User: The target is ribosomal silencing factor RsfS, from the Terrabacteria group: MSELGSDNFQVEPSEHPVLDTHTAVRSEESRAMALRVAEVISDTPASDTLVIDIQDLSSVADYFVICSGDNDRQVRAISRELLDRFEEAGLRPRRQEGDPSSGWMVMDYGDVIVHIFNTRQREFYRLEELWAEAPTLLAIQ

The starting nanobody, numbered sequentially rather than by an antibody scheme, is: DVQLQESGGGLVQAGGSLRLSCAASGSFSDYDAVGWWRQAPGKEREFVARIIYGGSARLADSVKGRFTISIDSAENTLALQMNRLKPEDTAVYYCFAFELMWYWGQGTQVTVSS

This is the structural model for those sequences.
């Protein structure tokens, strides 16, 4: 049973055949992962969620997913929900940095890196401004 | 941990020049972004300049044409050459590096007298 219009985060796969291009396949997978992260975050109290495409501007990842919680407690709740939902799918981050009491958590899923800030730290770092040239794939208030 | 140390700040007359340097415990070429922020008294922190992976540099509009950012790979230092300084450039200047998290130094004071 599906509801029309209620599943706005799904992206139809590309059917374009690629004979020997791992970059194209990886780009599709990393893009889908970034959108999946944003979907999970949309079920939390997070605000100001951005997905930015940094693959031409970074050696470590293809996408940043950046979001805010109102306070350290919400940062903790957002990070736990994300970790739990992906662990159910058999995925764990390669690395985690920061902690909720610092107001900034980073979860490294390889090609997708998730940044969870409290509002104060989001404004202080303005991380997305470092990559102002990067295309924005998705923005959710 | 990444440790950053700024140097080269000081007092200078308007129209003068200063060169700021930042030394790091790791190679600057290994970071996704390196650069400079500044904070003037009573103002919010302001982006000044950065270099991203691949060597692309960006400078704030307020300093374009006057400031130059560069990395000296042999000395492993990040530099900010500041020319034609104005009183509004007075601030504490912070070096930063970014990989997954931000790293930055304690800052160096630049004071431009009129």
């Amino acid at each position: 049973m599906s509801e029309l219009g209620s599943d706005n985060f799904q992206v139809e796969p590309s059917e374009h055949p690629v004979l020997d291009t791992h970059t194209a396949v990886r780009s599709e997978e990393s893009r889908a992962m970034a959108l999946r992260v944003a979907e999970v975050i949309s079920d939390t109290p997070a605000s100001d969620t951005l997905v930015i495409d940094i693959q031409d501007l970074s050696s470590v990842a293809d996408y940043f997913v950046i979001c805010s919680g109102d306070n350290d407690r919400q940062v903790r709740a957002i990070s736990r929900e994300l970790l739990d939902r992906f662990e159910e799918a058999g995925l764990r981050p390669r690395r985690q940095e920061g902690d909720p009491s610092s107001g900034w958590m980073v979860m490294d899923y390889g090609d997708v890196i998730v940044h969870i800030f409290n509002t104060r730290q989001r404004e202080f770092y303005r991380l997305e401004e470092l990559w102002a040239e990067a295309p924005t794939l998705l923005a959710i208030q | 941990d990444v440790q950053l140390q700024e140097s080269g700040g000081g007092l200078v007359q308007a129209g003068g020049s200063l060169r700021l340097s930042c030394a790091a415990s790791g190679s600057f070429s290994d970071y996704d972004a390196v650069g400079w922020w500044r904070q003037a008294p009573g103002k919010e922190r302001e982006f000044v300049a950065r270099i991203i992976y691949g060597g692309s540099a960006r400078l704030a509009d307020s300093v374009k044409g006057r400031f130059t950012i560069s990395i000296d790979s042999a000395e492993n230092t990040l530099a900010l050459q500041m020319n034609r300084l104005k009183p509004e450039d007075t601030a504490v200047y912070y070096c930063f590096a970014f990989e997954l998290m931000w790293y930055w130094g304690q800052g160096t004071q630049v004071t431009v007298s009129s």

Expert: None of these binders has been made or assayed; structures and outcomes alike are predictions.

User: How does the binder edit p.Trp102Tyr affect binding?

Expert: Predicted binding improves greatly, and this becomes the template, the design that takes further edits. In CDR3, either ring lies against target Trp104, Tyr125, Leu127 and Leu130. The smaller tyrosine may let the binder settle differently, as its framework gains contacts with target Arg126 and its Arg58 pairs with target Glu133.

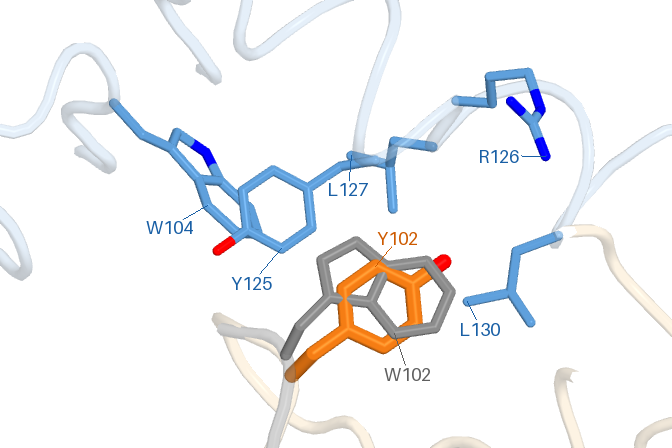
The p.Trp102Tyr edit, old side chain gray and new orange, with target Trp104, Tyr125, Arg126, Leu127 and Leu130 in blue. Only one of the repeated predictions is pictured each time, with dashes for its possible hydrogen bonds; the text goes by what most predictions agree on, which may be fewer bonds.

User: Would p.Asp32Tyr outcompete the template?

Expert: Plausibly not; they are predicted to be evenly matched, so Asp32 stays. This CDR1 residue trades a hydrogen bond to target Ser58 for one to Arg95, keeping contact with Val60 but leaving Trp131. The gains and losses may cancel.

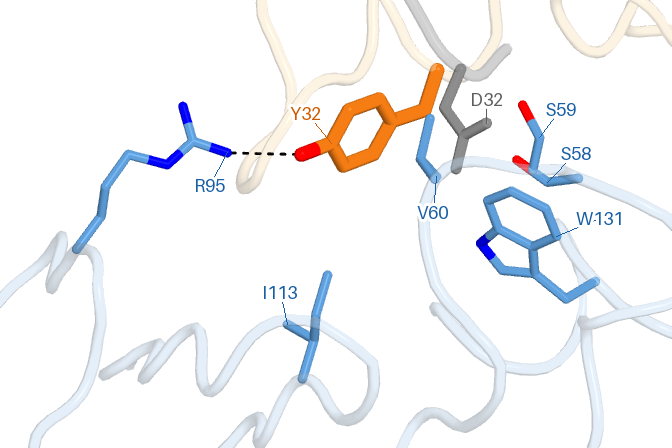
The p.Asp32Tyr edit with target Ser58, Val60, Arg95 and Trp131.

User: Does p.Arg50Met bind less well than the template?

Expert: Yes, far less well in the prediction, so it is dropped. Arg50 in CDR2 forms a salt bridge with target Glu133 and hydrogen-bonds to the Leu130 backbone. Methionine still touches Leu130 but can supply neither polar link, which probably explains the loss.

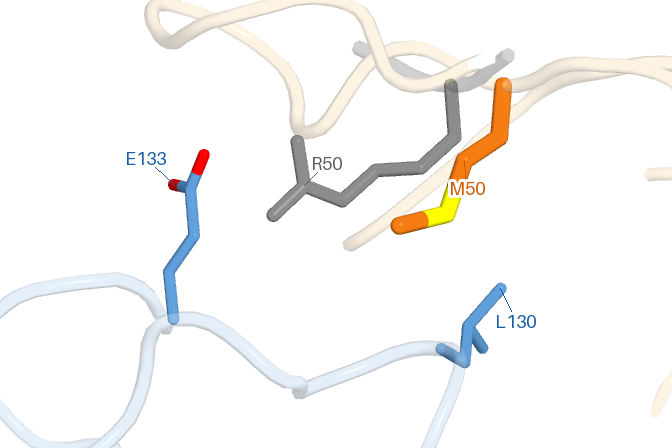
The p.Arg50Met edit with target Leu130 and Glu133.

User: Characterise the outcome of p.Gly54Lys.

Expert: Modelled binding improves, making this the template. Glycine at this CDR2 position has no lasting contact, whereas lysine reaches target Asp56 and Leu57. Engaging that loop may help, though no salt bridge appears.

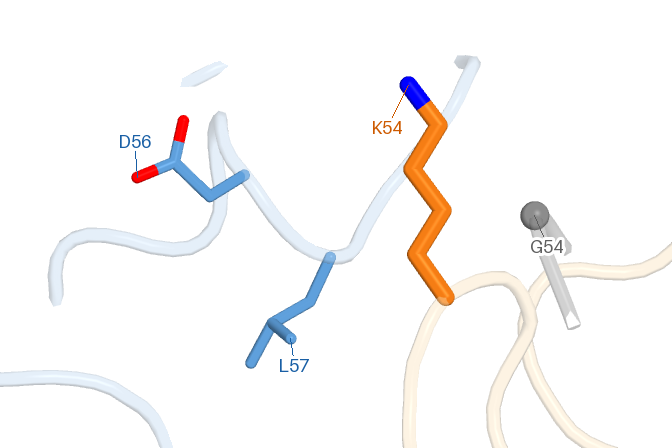
The p.Gly54Lys edit with target Asp56 and Leu57.

User: Would p.Ile52Leu/p.Met101Arg beat the template?

Expert: Probably not; computed binding is similar, and neither edit is kept. Leucine in CDR2 preserves isoleucine's hydrophobic contacts with target Leu57 and Trp131. In CDR3, methionine rests on target Glu97, Gly98, Trp104 and Val106, while arginine only grazes Glu97 and Trp104. The contacts do not explain why this is tolerated.

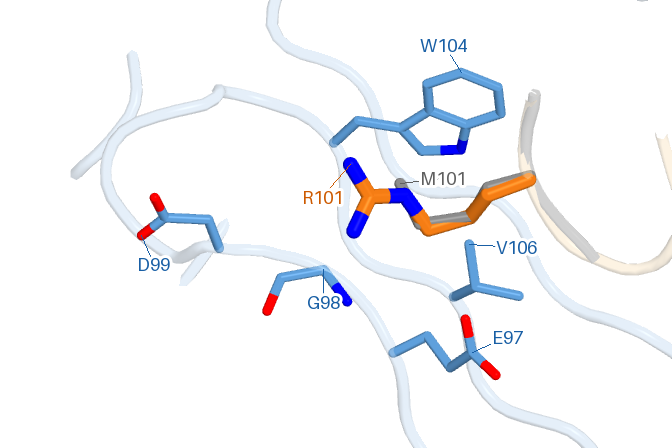
The p.Met101Arg edit with target Glu97, Gly98, Trp104 and Val106.

User: Does p.Tyr53Ser weaken binding?

Expert: No, it is expected to bind about as well, and the template stands. The CDR2 tyrosine leans on target Ser59, whereas serine hydrogen-bonds to it. Binder Asp32 loses its own bonds to that residue, perhaps offsetting the gain.

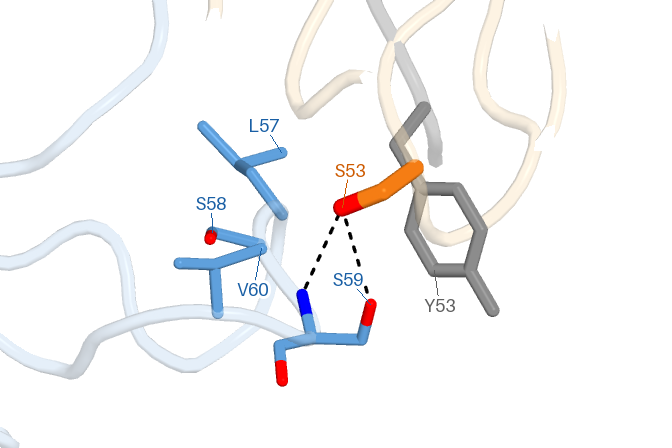
The p.Tyr53Ser edit with target Leu57, Ser58, Ser59 and Val60.

User: What is the outcome of p.Leu100Trp?

Expert: Predicted binding is severely impaired, so Leu100 stays. This CDR3 leucine sits against target strand residues Arg95, Glu97, Val106, Asp108 and Ile113. Tryptophan keeps these and adds Gln96 and His115, but binder Ile52, Phe98 and Met101 all lose some packing. Its bulk may unseat them.

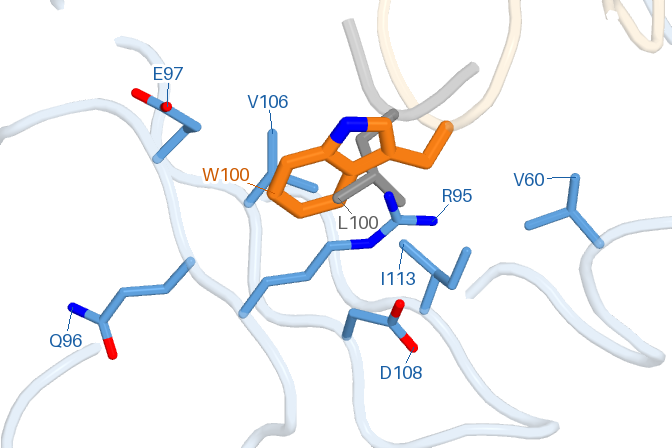
The p.Leu100Trp edit with target Arg95, Gln96, Glu97, Val106, Asp108 and Ile113.

User: Would p.Ser56Ala outcompete the template?

Expert: Plausibly not; they are modelled as about equal, and the template is unchanged. Either side chain at this CDR2 position merely brushes target Glu133, so the hydroxyl seems dispensable.

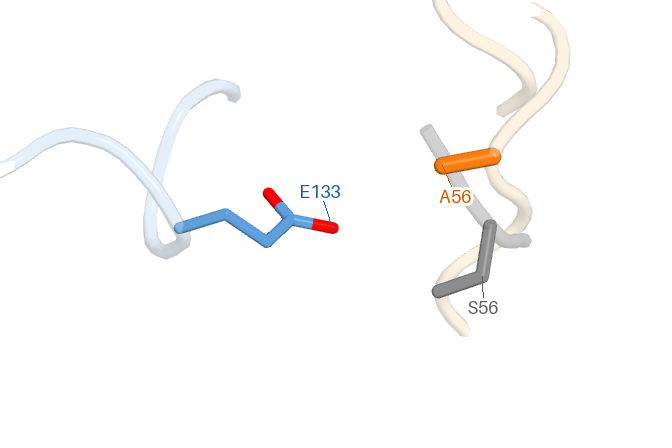
The p.Ser56Ala edit with target Glu133.

User: Does p.Phe96Asp/p.Tyr102Leu bind less well?

Expert: Yes, predicted binding is far weaker, and both edits are discarded. In CDR3, aspartate gives up phenylalanine's contact with target Leu130, while leucine retains tyrosine's with target Trp104 and Tyr125. Binder Arg50 also loses its salt bridge. Putting a charge by a hydrophobic patch is a plausible cost, but neither edit is isolated.

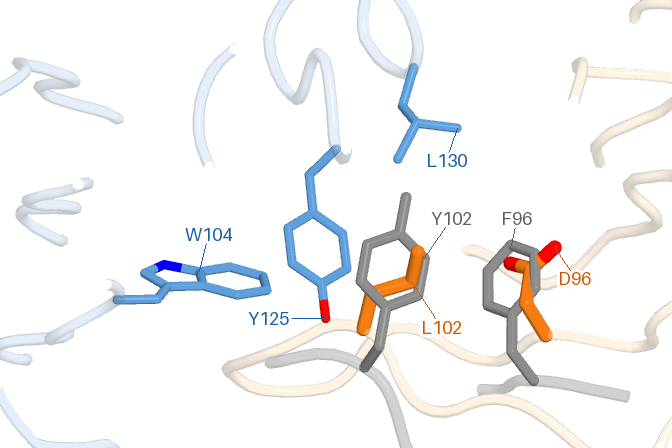
The p.Phe96Asp/p.Tyr102Leu edits with target Trp104, Tyr125 and Leu130.

User: Characterise the outcome of p.Arg58Tyr.

Expert: Computed binding is essentially unchanged, so Arg58 remains. In this template the CDR2 arginine hydrogen-bonds to the backbone of target Glu129, without a salt bridge. Tyrosine hardly reaches Glu129, suggesting that this bond contributes little.

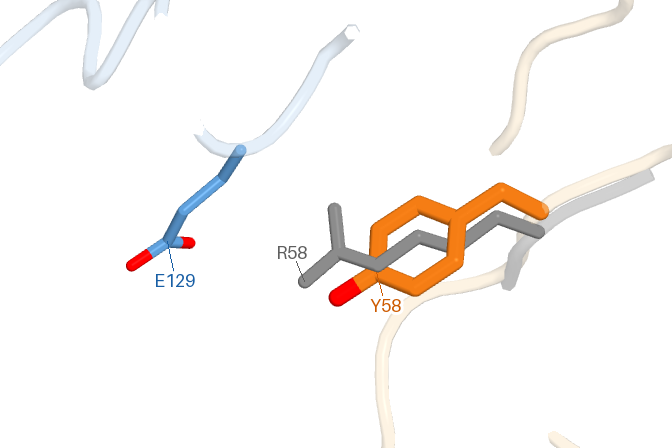
The p.Arg58Tyr edit with target Glu129.

User: Would p.Lys54Leu win against the template?

Expert: No, it is predicted to lose, and is set aside. Leucine touches target Asp56 and Leu57 as lysine does, though binder Asp32 loses a hydrogen bond to target Ser59. A purely hydrophobic side chain may be a poorer neighbour for the acidic Asp56.

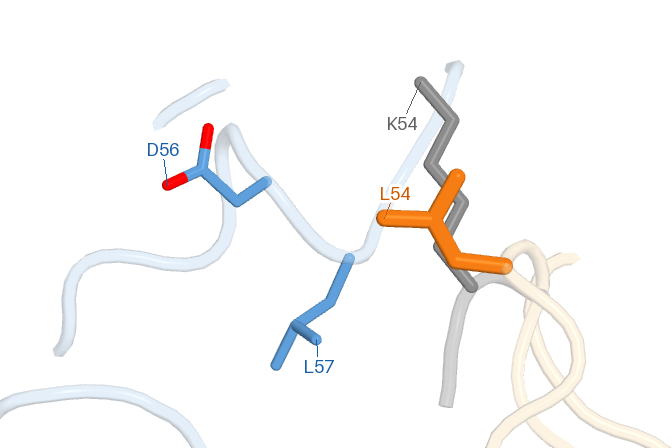
The p.Lys54Leu edit with target Asp56 and Leu57.

User: Is p.Phe98Tyr a weaker binder than the template?

Expert: Yes, it is modelled as weaker, so Phe98 stays. This CDR3 ring nestles among target Phe64, Trp104, Leu127, Leu130 and Trp131. Tyrosine gains a hydrogen bond to target His115 but leaves Trp104. The bond may not repay the cost of placing a hydroxyl in such hydrophobic surroundings.

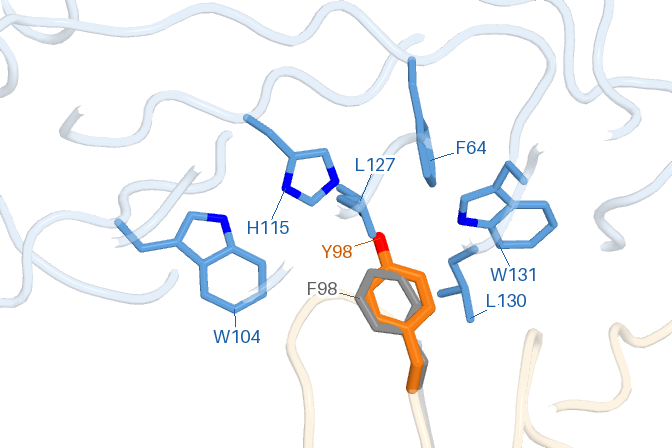
The p.Phe98Tyr edit with target Phe64, Trp104, His115, Leu127, Leu130 and Trp131.

User: How does p.Arg58Pro/p.Tyr102Asn fare?

Expert: Predicted binding is impaired, and neither edit is kept. Proline cannot make arginine's hydrogen bond to target Glu129, and asparagine meets target Trp104 and Tyr125 without tyrosine's aromatic face. Framework contacts shift, and binder Arg50 loses its salt bridge to target Glu133. Either edit could be responsible.

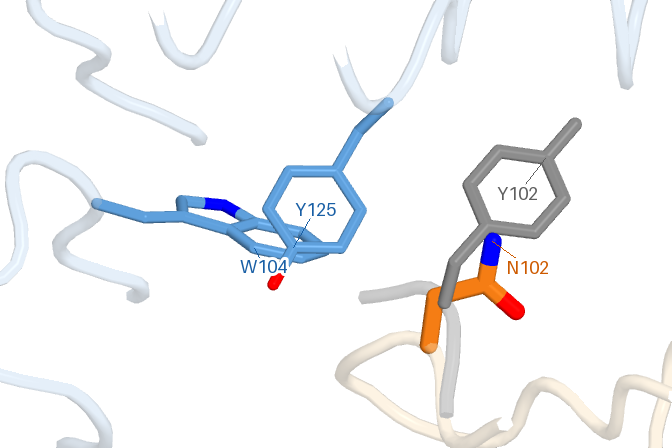
The p.Tyr102Asn edit with target Trp104 and Tyr125, the old binder overlaid on the new pose.

User: Would p.Lys54Trp/p.Ser56Ala outcompete the template?

Expert: Yes, it is predicted to, and both edits enter the template. Tryptophan replaces lysine's packing against target Asp56 and Leu57 with a hydrogen bond to the Asp56 backbone, while alanine loses serine's faint contact with target Glu133. The framework also gains contacts with target Arg126 and Glu129. Since p.Ser56Ala alone is neutral, tryptophan probably drives the gain; like lysine and unlike leucine, its side chain can donate a hydrogen bond.

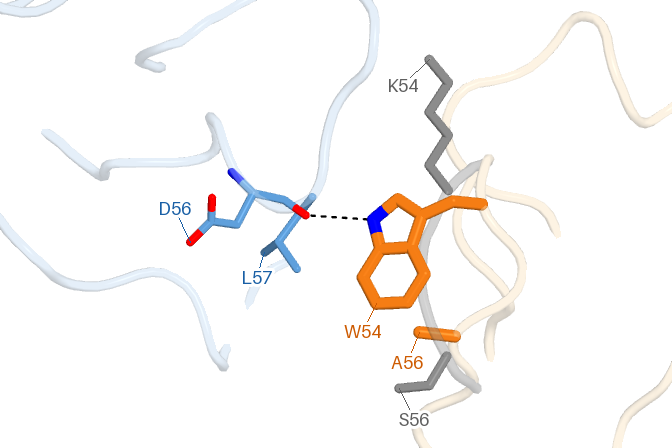
The p.Lys54Trp/p.Ser56Ala edits with target Asp56 and Leu57, the old binder overlaid on the new pose.

User: Does p.Ile52Tyr bind less well than this template?

Expert: Yes, computed binding is much weaker, so Ile52 stays. Isoleucine fits against target Leu57 and Trp131. Tyrosine keeps Trp131 and hydrogen-bonds to the target's Leu130 backbone, but leaves Leu57, and binder Ala33, Trp37 and Phe47 lose contacts. The ring may be too large for a site that accommodates isoleucine or leucine.

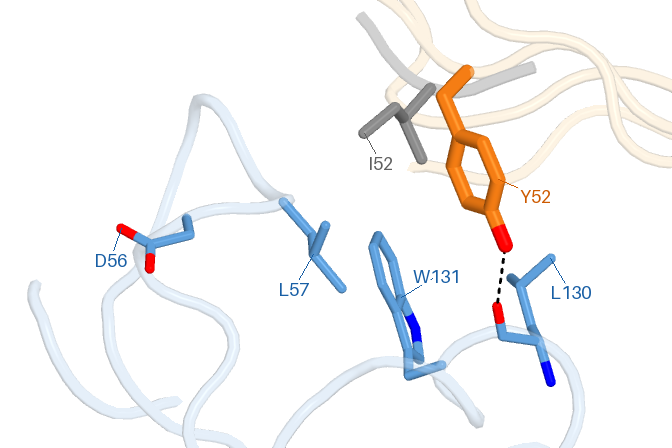
The p.Ile52Tyr edit with target Leu57, Leu130 and Trp131.

User: Characterise the outcome of p.Arg58Asn.

Expert: Predicted binding falls sharply, and the edit is dropped. In the current template, Arg58 hydrogen-bonds to the backbones of target Glu129 and Leu130 and forms a salt bridge with Glu133. The short, neutral asparagine only skims Glu133. Arginine's larger role here may explain why this hurts while p.Arg58Tyr is tolerated in the earlier template.

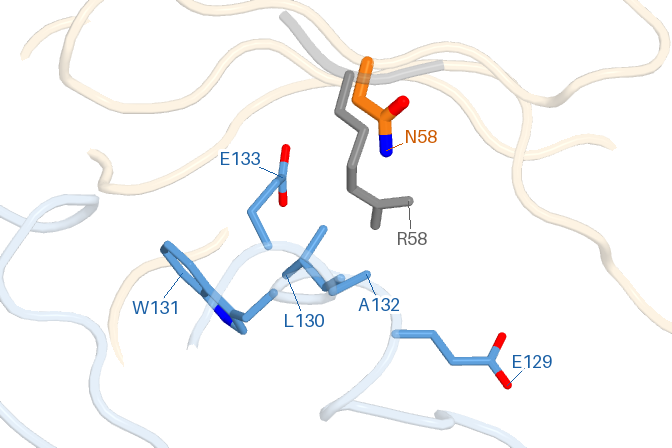
The p.Arg58Asn edit with target Glu129, Leu130 and Glu133.

User: Would p.Tyr53Ser/p.Met101Arg beat the template?

Expert: No, it is expected to lose, so the template holds. Tyrosine now covers target Leu57, Ser58 and Ser59, whereas serine scarcely meets Ser59. Arginine gains a salt bridge to target Glu97 but sheds methionine's contacts with Gly98 and Val106. Lost packing may outweigh the new charge pair. Each edit appears in a neutral design on the earlier template, and neither can be singled out here.

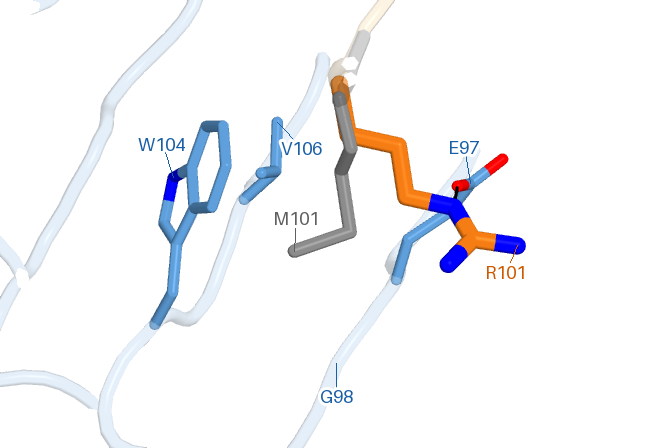
The p.Met101Arg edit with target Glu97, Gly98, Trp104 and Val106.

User: Which design is best overall?

Expert: The design carrying p.Gly54Trp/p.Ser56Ala/p.Trp102Tyr, which has a confidently modelled interface and is predicted to bind far better than the start: DVQLQESGGGLVQAGGSLRLSCAASGSFSDYDAVGWWRQAPGKEREFVARIIYWGAARLADSVKGRFTISIDSAENTLALQMNRLKPEDTAVYYCFAFELMYYWGQGTQVTVSS

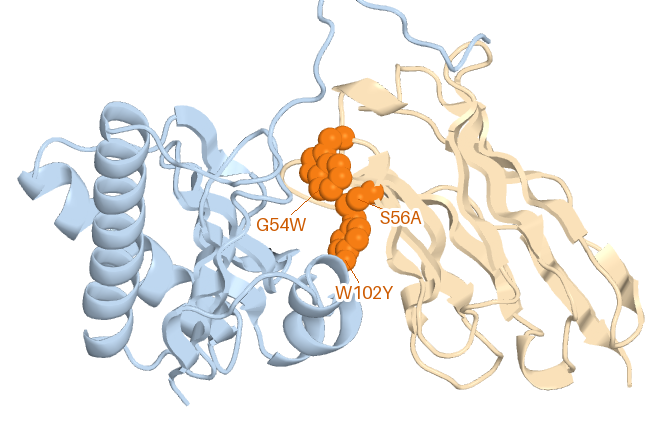
The whole final complex, target pale blue and binder pale orange, with side chains that differ from the start as orange spheres.

User: What does this target want from a binder?

Expert: The predictions favor a hydrophobic CDR3, with Phe96, Phe98, Leu100, Met101 and Tyr102 covering the patch around target Trp104, Val106, Tyr125 and Leu130. In CDR2, they favor long, positive Arg50 and Arg58 reaching target Glu133 and the nearby backbone, a compact aliphatic residue at 52, and a hydrogen-bond donor at 54, preferably tryptophan. Binder Asp32 and Tyr53 line the target loop around Ser58 and Ser59, while binder position 56 accepts serine or alanine.

They argue against large rings at binder positions 52 and 100, a hydroxyl on Phe98, leucine at 54, and removing an arginine that pairs with target Glu133. A new hydrogen bond or salt bridge is not enough when the surrounding packing suffers.